User: The target is a DUF2442 domain-containing protein: MDHAPILVHRIAPTGGRRVVIRIRGVDTVLGVAFSDQDLIEFLRRLDVPGPEDLVLGDSEVIAWQGGKPHVYEERDDV

The starting binder is a nanobody, numbered sequentially along its chain: QVKLQQSGGGLVQPGGSLRLSCAASESSAFRLQAGWYRQAPGNQRELVATIDLIGTINYADSVKGRFTISRDNAKNTVYLQMNNLEPGDTAVYYCNLEALTFTGRFGRYWGQGTQVTVSS

Predicted complex (target, then binder):
């Protein structure tokens, strides 16, 4: 996978994850997701077909940076 | 494979208008950028207009105010409305699509080209 246009940043200190789309090296913030449903909605608003399948099926077009996929809050369960 | 089928074009008088269409044979997971390029004899291919997934549009300076790019995602089609055509717009116009497949493969696709000729 040479390109993952959807970048889900690390979990923010205030919770949630910034979601960014990268097109030709330019990043545009889509919003802050607090759940898979938020991420799915960002993709749906872009007319991406099958956004549920992309998010829930762990598609390679989504890069999860700095945290586990599908997790939007850090938990100190150590 | 995605195939791009172009339509429109032809011979028109200076000041006239044409609309080009470019239909993709199938949808893609992400249509990252679509655009129009043109190439006149003896010249390199040049950018005319682009539209990306989030709706950002870019035009070459030579066509600003005269050309309009648009799209219909339901039809997998991108359009170029060309108004107030000049002889300098004479070229073969190519559509381009940069997209990811549902398996995450990146592809750049080109249409077959259509001739636009502006002469009296």
């Amino acid at each position: 996978m040479d390109h993952a246009p959807i970048l889900v940043h690390r979990i923010a200190p205030t919770g949630g994850r910034r979601v960014v789309i990268r097109i030709r090296g330019v990043d545009t913030v889509l919003g802050v997701a607090f759940s898979d449903q938020d991420l799915i909605e960002f993709l749906r608003r872009l007319d991406v077909p099958g956004p549920e399948d992309l998010v829930l099926g762990d598609s390679e077009v989504i890069a999860w940076q700095g945290g586990k996929p599908h997790v939007y809050e850090e938990r100190d369960d150590v | 494979q995605v195939k791009l089928q172009q339509s429109g074009g032809g011979l028109v008088q200076p000041g006239g208008s044409l609309r080009l269409s470019c239909a993709a044979s199938e949808s893609s997971a992400f249509r990252l950028q679509a655009g129009w390029y043109r190439q006149a004899p003896g010249n390199q291919r040049e950018l005319v207009a682009t539209i990306d997934l989030i709706g950002t549009i870019n035009y070459a300076d030579s066509v600003k105010g005269r050309f309009t790019i648009s799209r219909d995602n339901a039809k997998n089609t991108v359009y170029l409305q060309m108004n107030n055509l000049e002889p300098g717009d004479t070229a073969v116009y190519y559509c381009n699509l940069e997209a990811l497949t549902f398996t995450g493969r990146f592809g750049r696709y080109w249409g077959q080209g259509t001739q636009v000729t502006v002469s009296s």

All structures and outcomes here come from computation, not from measurement in an assay.

Does arginine in place of the binder's Leu32 leave binding unchanged?

Reply: No, predicted binding goes down. Leu32, in CDR1, rests against the target's Pro5, and with arginine the nanobody cannot be placed reliably. A long, charged side chain probably suits this nonpolar spot poorly. The starting sequence remains the working design.

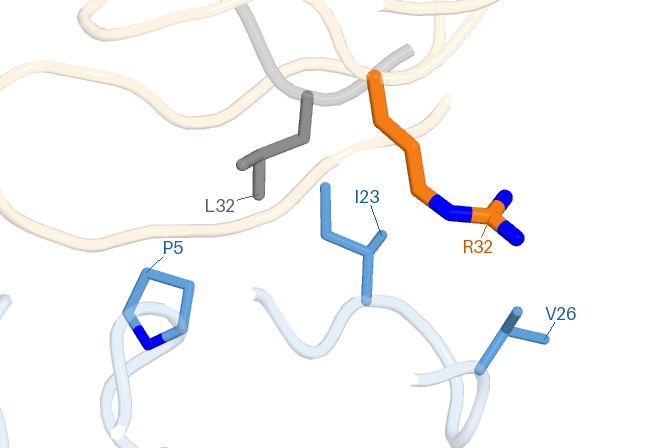
Arginine (orange) in place of Leu32 (gray), with the target's Pro5, Ile23 and Val26 in blue. These views use one predicted model apiece and draw its polar contacts as dashes; the discussion ignores those that don't recur across predictions.

User: True or false: the mutant with proline in place of Ser28 would outperform the working design.

Reply: False, the two are predicted to roughly tie. Serine and proline at this CDR1 position both only graze the target's Pro49, so the stiffer residue seems to have little to gain or disturb. Ser28 stays.

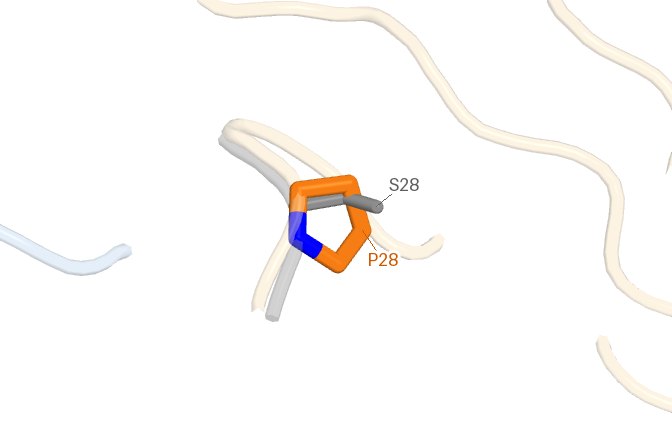
Proline in place of Ser28, with no target residue close enough to draw.

User: Is leucine in place of Ala29 a neutral change as far as binding goes?

Reply: No, it is predicted to be beneficial, and Leu29 joins the working design. In CDR1, alanine brushes the target's Val48 and Pro49, while leucine brushes only Pro49, so its own contacts do not explain the gain. Elsewhere, the binder's Leu53 now meets the target's Val48, which may help, although the binder's Arg108 also comes near the like-charged target Arg24.

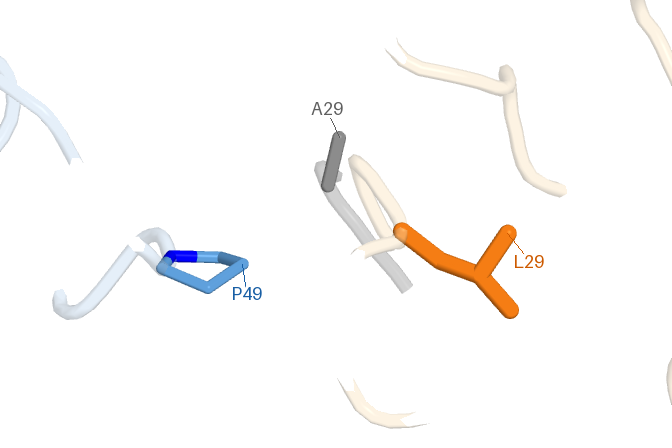
Leucine in place of Ala29, beside the target's Pro49.

User: Does tryptophan in place of Phe30 tend to improve or spoil binding?

Reply: It spoils predicted binding badly. Phe30, in CDR1, nestles among the target's Pro5, Ile6, Val48, Leu54 and Val61, whereas the mutant has no dependable binding arrangement. The larger double ring may not fit this hydrophobic pocket. Phe30 is kept.

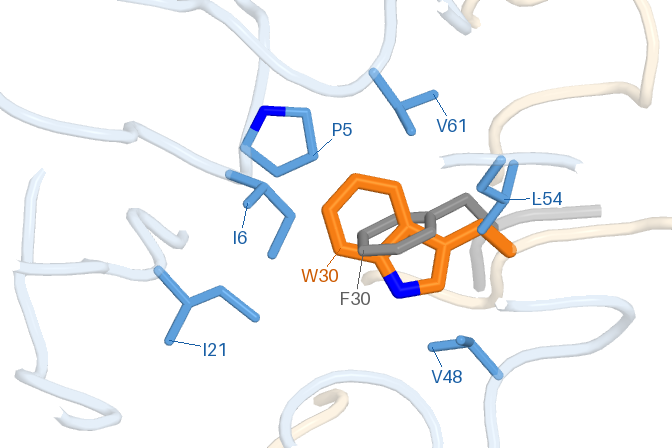
Tryptophan in place of Phe30, overlaid on the earlier pose with the target's Pro5, Ile6, Val48, Leu54 and Val61.

User: Statement: arginine in place of Thr103 would impair recognition of the target. True?

Reply: Not true; predicted recognition improves greatly. Threonine at this CDR3 position hardly reaches the target's Glu60, but the longer, positive arginine forms a salt bridge with it. The binder's neighbouring Phe102 also leaves the target's Pro49 for Gly57 and Ser59. Both the charge pair and the repositioned ring plausibly contribute. Arg103 is carried forward.

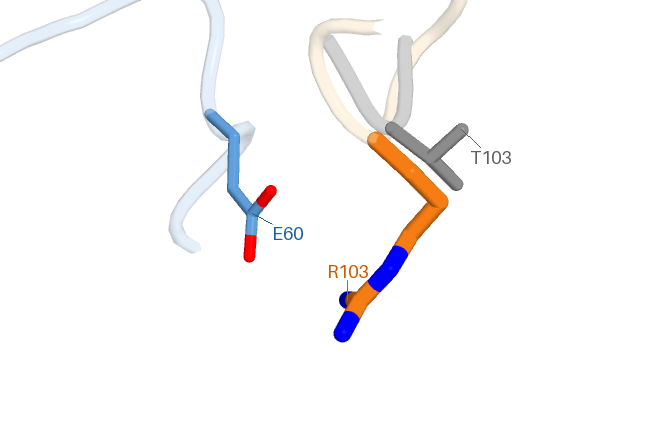
Arginine in place of Thr103, with the target's Glu60.

User: Is arginine in place of Gly104 something I'd regret ordering, binding-wise?

Reply: Probably; modelled binding gets far worse. Gly104, in CDR3, lies just within reach of the target's Glu60. Arginine finds no lasting partner despite that nearby negative charge, and the binder's Phe102 loses its packing against the target's Gly57 and Ser59. The loop may need glycine's small size or backbone freedom, and Gly104 stays.

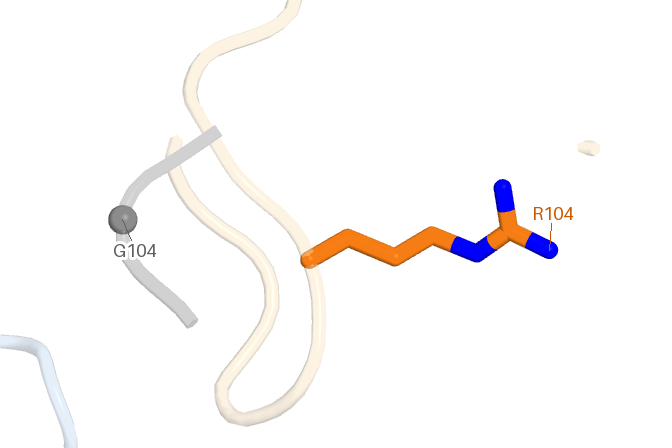
Arginine in place of Gly104, with the old binder overlaid on the new pose and no target residue near enough to draw.

User: With Arg103 now present, does tryptophan in place of Phe30 leave binding unchanged?

Reply: No, predicted binding drops sharply. Phenylalanine's fit in the target's hydrophobic pocket again gives way to an uncertain placement of the whole nanobody. The improvement in CDR3 apparently cannot compensate, so the working design is unchanged.

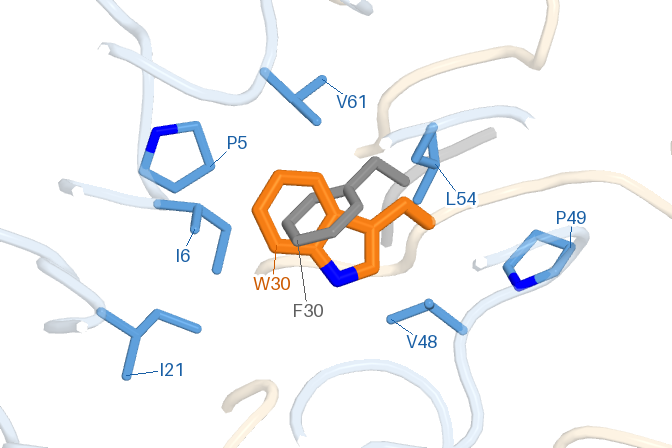
Tryptophan in place of Phe30, overlaid on the earlier pose among target residues including Pro5, Ile6, Val48 and Leu54.

User: True or false: the mutant with glycine in place of Phe102 would bind better than the working design.

Reply: False, it is expected to underperform by a wide margin. Phe102, in CDR3, lies against the target's Leu54, Gly57 and Ser59, while its backbone hydrogen bonds to Ser59 and to the backbone of Glu60. Glycine preserves those bonds but loses the packing, which suggests that the ring itself matters. Phe102 is retained.

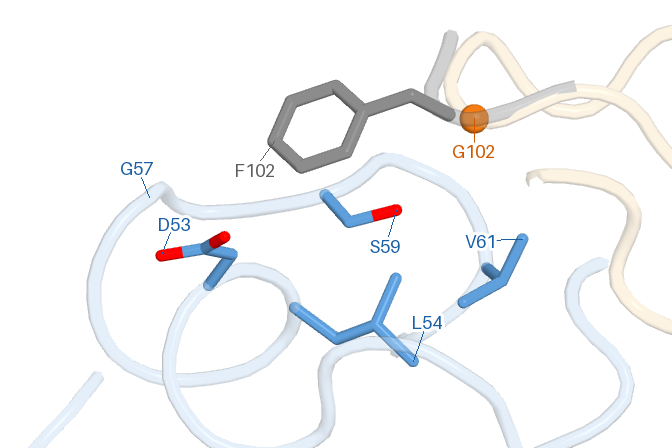
Glycine in place of Phe102, with the target's Asp53, Leu54, Gly57, Ser59 and Val61.

User: Is glutamine in place of the binder's Ile54 a neutral change?

Reply: No, it is predicted to be highly detrimental. Ile54, in CDR2, covers the target's strand residues Ile21, Ile23 and Thr28, and no trustworthy complex emerges with glutamine. A polar amide is probably a poor match for this largely nonpolar surface. Ile54 stays.

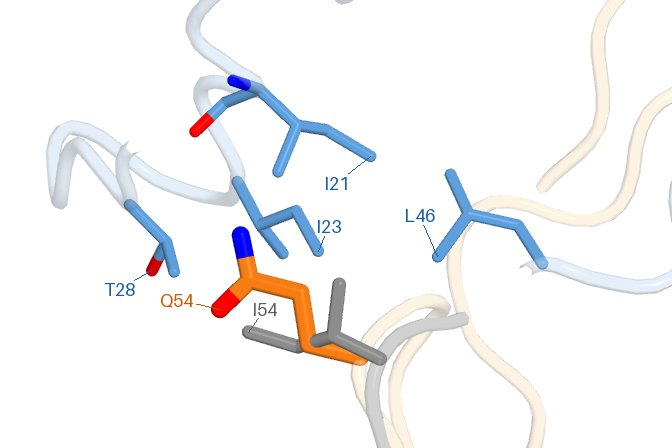
Glutamine in place of Ile54, overlaid on the earlier pose with the target's Ile21, Ile23, Thr28 and Leu46.

User: Tell me whether tyrosine in place of Phe30 tends to improve or spoil binding.

Reply: It is predicted to spoil it severely. Tyrosine adds only a hydroxyl to the ring that fills the target's pocket, yet the nanobody no longer docks convincingly. The likely cause is too little room, or the cost of burying a polar group among hydrophobic side chains. Phenylalanine remains.

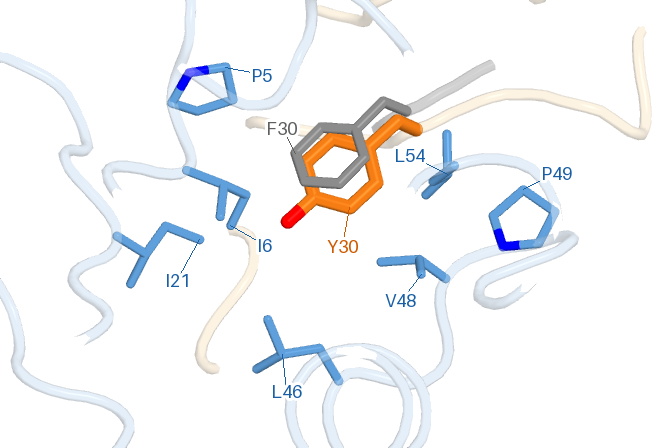
Tyrosine in place of Phe30, overlaid on the earlier pose among target residues including Pro5, Ile6, Val48 and Leu54.

User: Statement: arginine in place of Gly107 would impair recognition. True?

Reply: Not true; computed recognition improves, and Arg107 enters the working design alongside Leu29 and Arg103. Neither glycine nor arginine at this CDR3 position touches the target consistently, so contacts do not explain the result. Longer-range attraction to the acidic target or an effect on loop shape is possible, but both are conjecture.

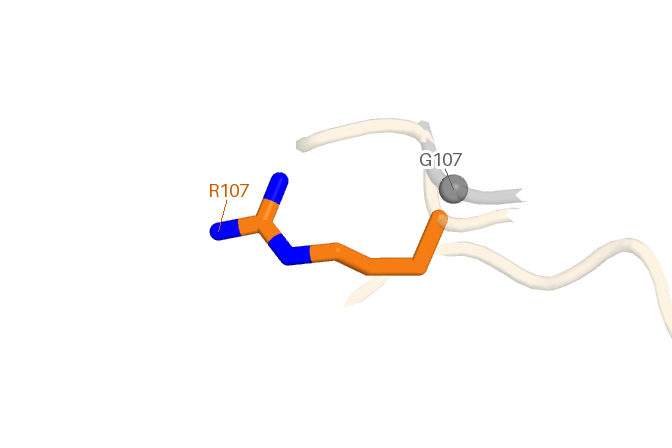
Arginine in place of Gly107, with no target residue close enough to show.

User: On this background, would I regret ordering glycine in place of Phe102?

Reply: Probably; predicted binding gets much worse. Phe102 now lies against the target's Leu54, Gly57, Asp58 and Ser59. Glycine holds neither that packing nor, this time, the backbone hydrogen bonds to the target's Ser59 and Glu60. A new contact between the binder's Gln33 and the target's Arg24 apparently cannot offset the loss. Phe102 stays.

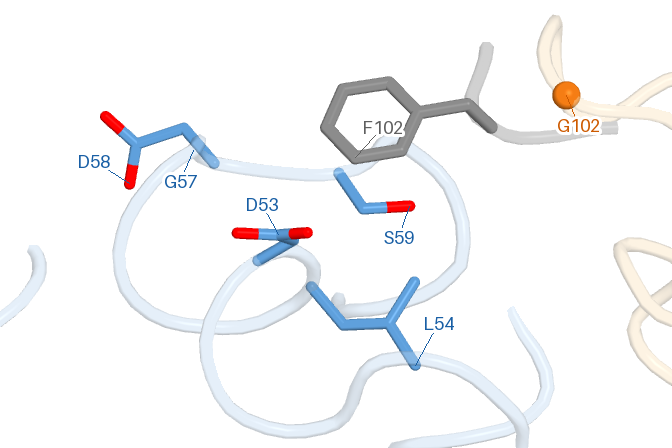
Glycine in place of Phe102, with the target's Asp53, Leu54, Gly57, Asp58 and Ser59.

User: Does valine in place of Leu32 leave binding unchanged?

Reply: Yes, predicted binding is essentially unchanged. Leucine touches the target's Pro5, while valine touches Ile23 instead, trading one nonpolar contact for another. Taken with the arginine result, this suggests that hydrophobic character matters more here than exact shape. The working design keeps Leu32.

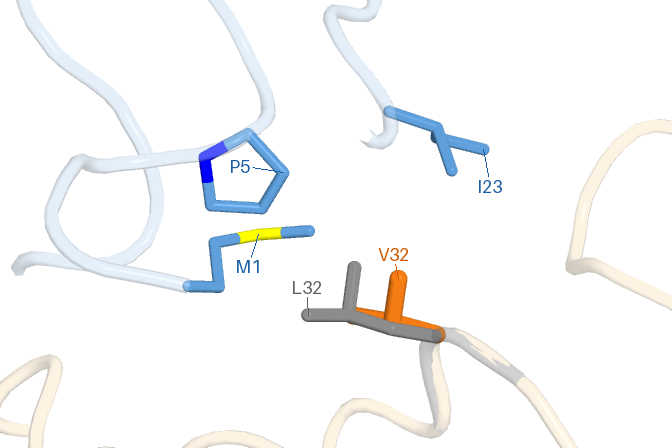
Valine in place of Leu32, with the target's Met1, Pro5 and Ile23.

User: True or false: with Arg107 present, tryptophan in place of Phe30 would outperform the working design.

Reply: False, it is predicted to fall far short. Here tryptophan does sit among the same pocket residues as phenylalanine, but other contacts shift. The binder's Asn73 loses packing against the target's Asp47, as does Phe102 against the target's Gly57 and Asp58, while the binder's Gln33 and Ile54 pick up the target's Arg24 and Leu46, respectively. Making room for the larger ring may unsettle the wider interface. Phe30 is kept.

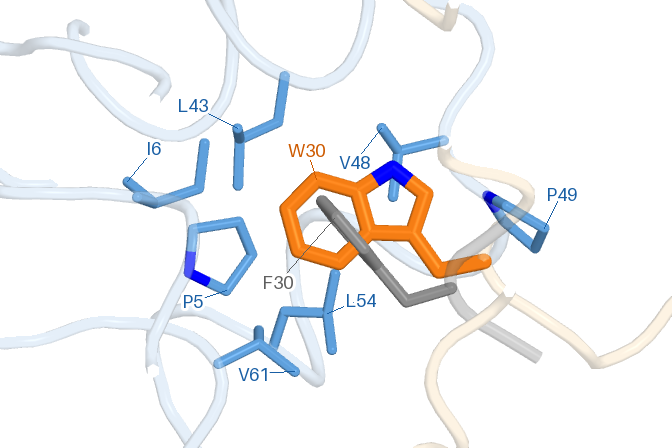
Tryptophan in place of Phe30, among target residues including Pro5, Ile6, Val48, Leu54 and Val61.

User: Is phenylalanine in place of the binder's Ile54 neutral for binding?

Reply: No, it is strongly detrimental in the prediction. The ring keeps isoleucine's contacts with the target's Ile21, Ile23 and Thr28 and adds Leu46. However, the binder's Leu32, Asp52 and Leu53 lose their respective contacts with the target's Pro5, Ile23 and Leu46. The extra bulk may prop its neighbours away from the surface. Ile54 remains.

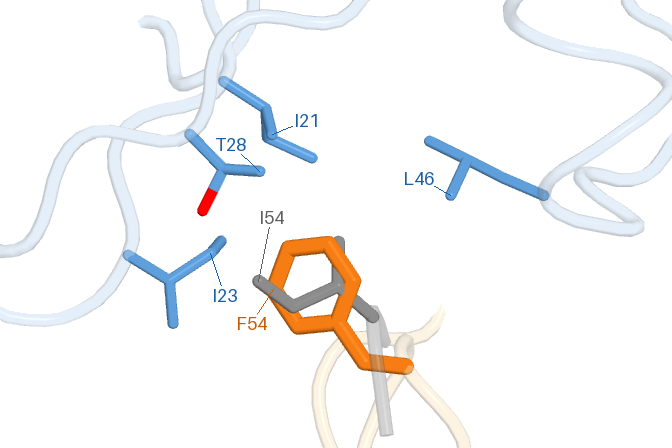
Phenylalanine in place of Ile54, with the target's Ile21, Ile23, Thr28 and Leu46.

User: Would histidine in place of Gly104 tend to improve binding or spoil it?

Reply: It is expected to spoil it badly. Glycine only skims the target's Asp2, Glu60 and Val61. Histidine presses against the last two, but the binder's Leu100 loses the target's Val61, and Phe102 loses the target's Leu54 and Gly57. As with arginine, a side chain here seems to dislodge Phe102. Gly104 is retained.

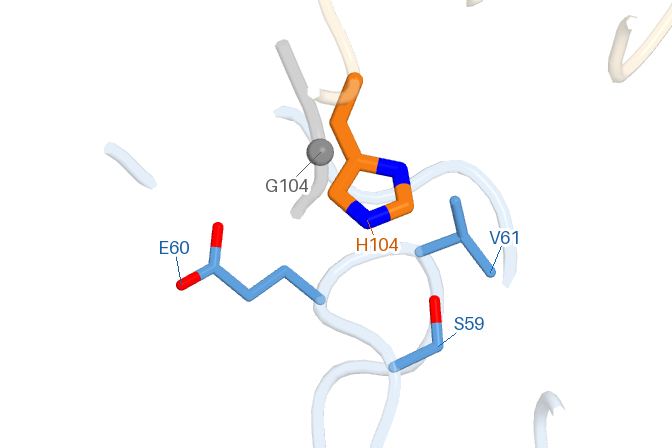
Histidine in place of Gly104, with the target's Ser59, Glu60 and Val61.

User: Statement: tyrosine in place of Phe102 would impair recognition. True?

Reply: True, modelled recognition is impaired. Tyrosine keeps the existing backbone hydrogen bonds and the packing against the target's Leu54 and Ser59. It adds hydrogen bonds to the target's backbone at Asp53 and Gly57, and leans on Asp53 instead of Gly57 and Asp58. The new bonds may not repay the altered packing and the cost of stripping water from the hydroxyl. Phe102 stays.

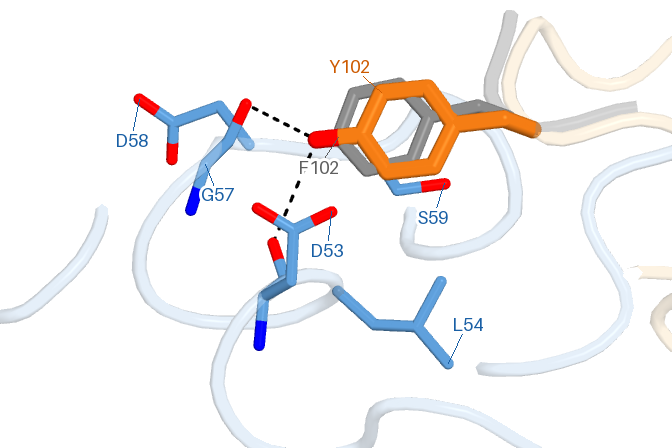
Tyrosine in place of Phe102, with the target's Asp53, Leu54, Gly57, Asp58 and Ser59.

User: Is threonine in place of Leu100 a substitution I'd regret ordering?

Reply: Not really; predicted binding is about the same. Both residues at this CDR3 position touch the target's Pro5 and Val61, so a smaller, more polar side chain seems adequate, even though the binder's Phe102 slips off the target's Asp58. The substitution is not carried forward.

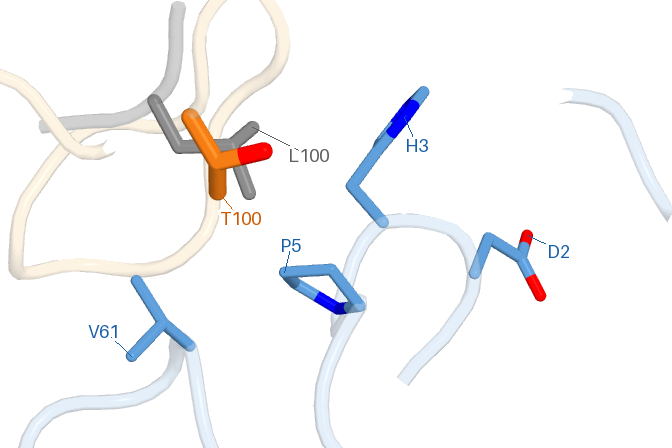
Threonine in place of Leu100, with the target's Asp2, His3, Pro5 and Val61.

User: Does proline in place of the binder's Leu53 leave binding unchanged?

Reply: No, computed binding goes down. Leu53, in CDR2, spans the target's Ile21, Leu46 and Val48. Proline keeps Ile21 and gains Ile23 but misses the other two, and the binder's Phe30 loses the target's Leu54. Proline's shorter reach or rigid backbone could be responsible. Leu53 is kept.

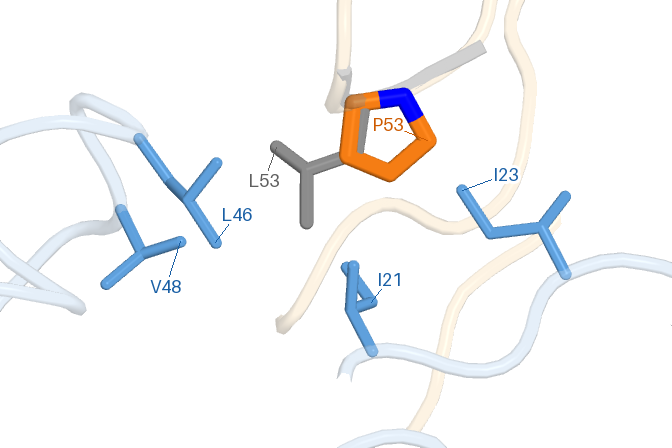
Proline in place of Leu53, with the target's Ile21, Ile23, Leu46 and Val48.

User: Which design comes out best overall?

Reply: The one with leucine in place of Ala29 and arginine in place of both Thr103 and Gly107. It is predicted to bind far better than the starting nanobody, and its interface is modelled with confidence.

Its sequence is: QVKLQQSGGGLVQPGGSLRLSCAASESSLFRLQAGWYRQAPGNQRELVATIDLIGTINYADSVKGRFTISRDNAKNTVYLQMNNLEPGDTAVYYCNLEALTFRGRFRRYWGQGTQVTVSS

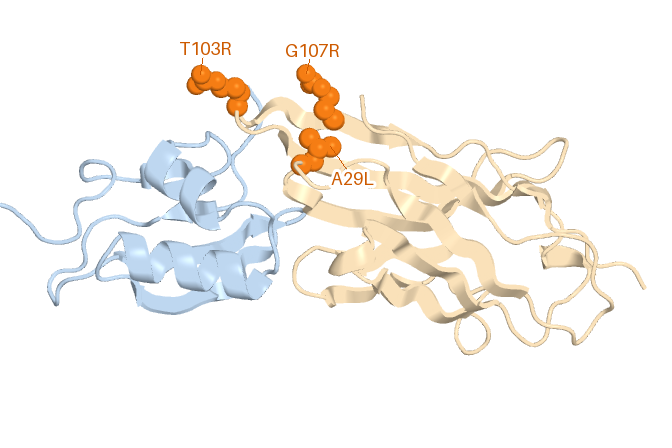
The whole final complex, with the target pale blue, the binder pale orange and the side chains that differ from the start as orange spheres.

User: What does this target want from a binder?

Reply: The predictions favor closely fitted hydrophobic side chains. The binder's Phe30 fills the pocket formed by the target's Pro5, Ile6, Val48, Leu54 and Val61. The aliphatic Leu53 and Ile54 of CDR2 cover the patch around the target's Ile21 and Ile23. In CDR3, Phe102 lies along the target's Leu54 and Gly57 to Ser59 and makes backbone hydrogen bonds, apparently helped by glycine at binder position 104.

Among the polar contacts, the binder's Glu98 pairs with the target's Arg24 and its Asn73 with the target's Asp47, though no substitution tests either. The predictions also favor leucine at binder position 29 and arginine at 103 and 107. Arg103 forms a salt bridge with the target's Glu60 when introduced, but that pair is not among the final design's main contacts, and the other two gains have no direct contact to explain them.

Binder position 32 tolerates valine and position 100 threonine. The predictions argue against arginine at 32, a larger or hydroxyl-bearing ring at 30, proline at 53, a polar or aromatic residue at 54, removing or hydroxylating the ring at 102, and bulky side chains at 104. They favor preserving the existing hydrophobic fit over adding contacts that displace it.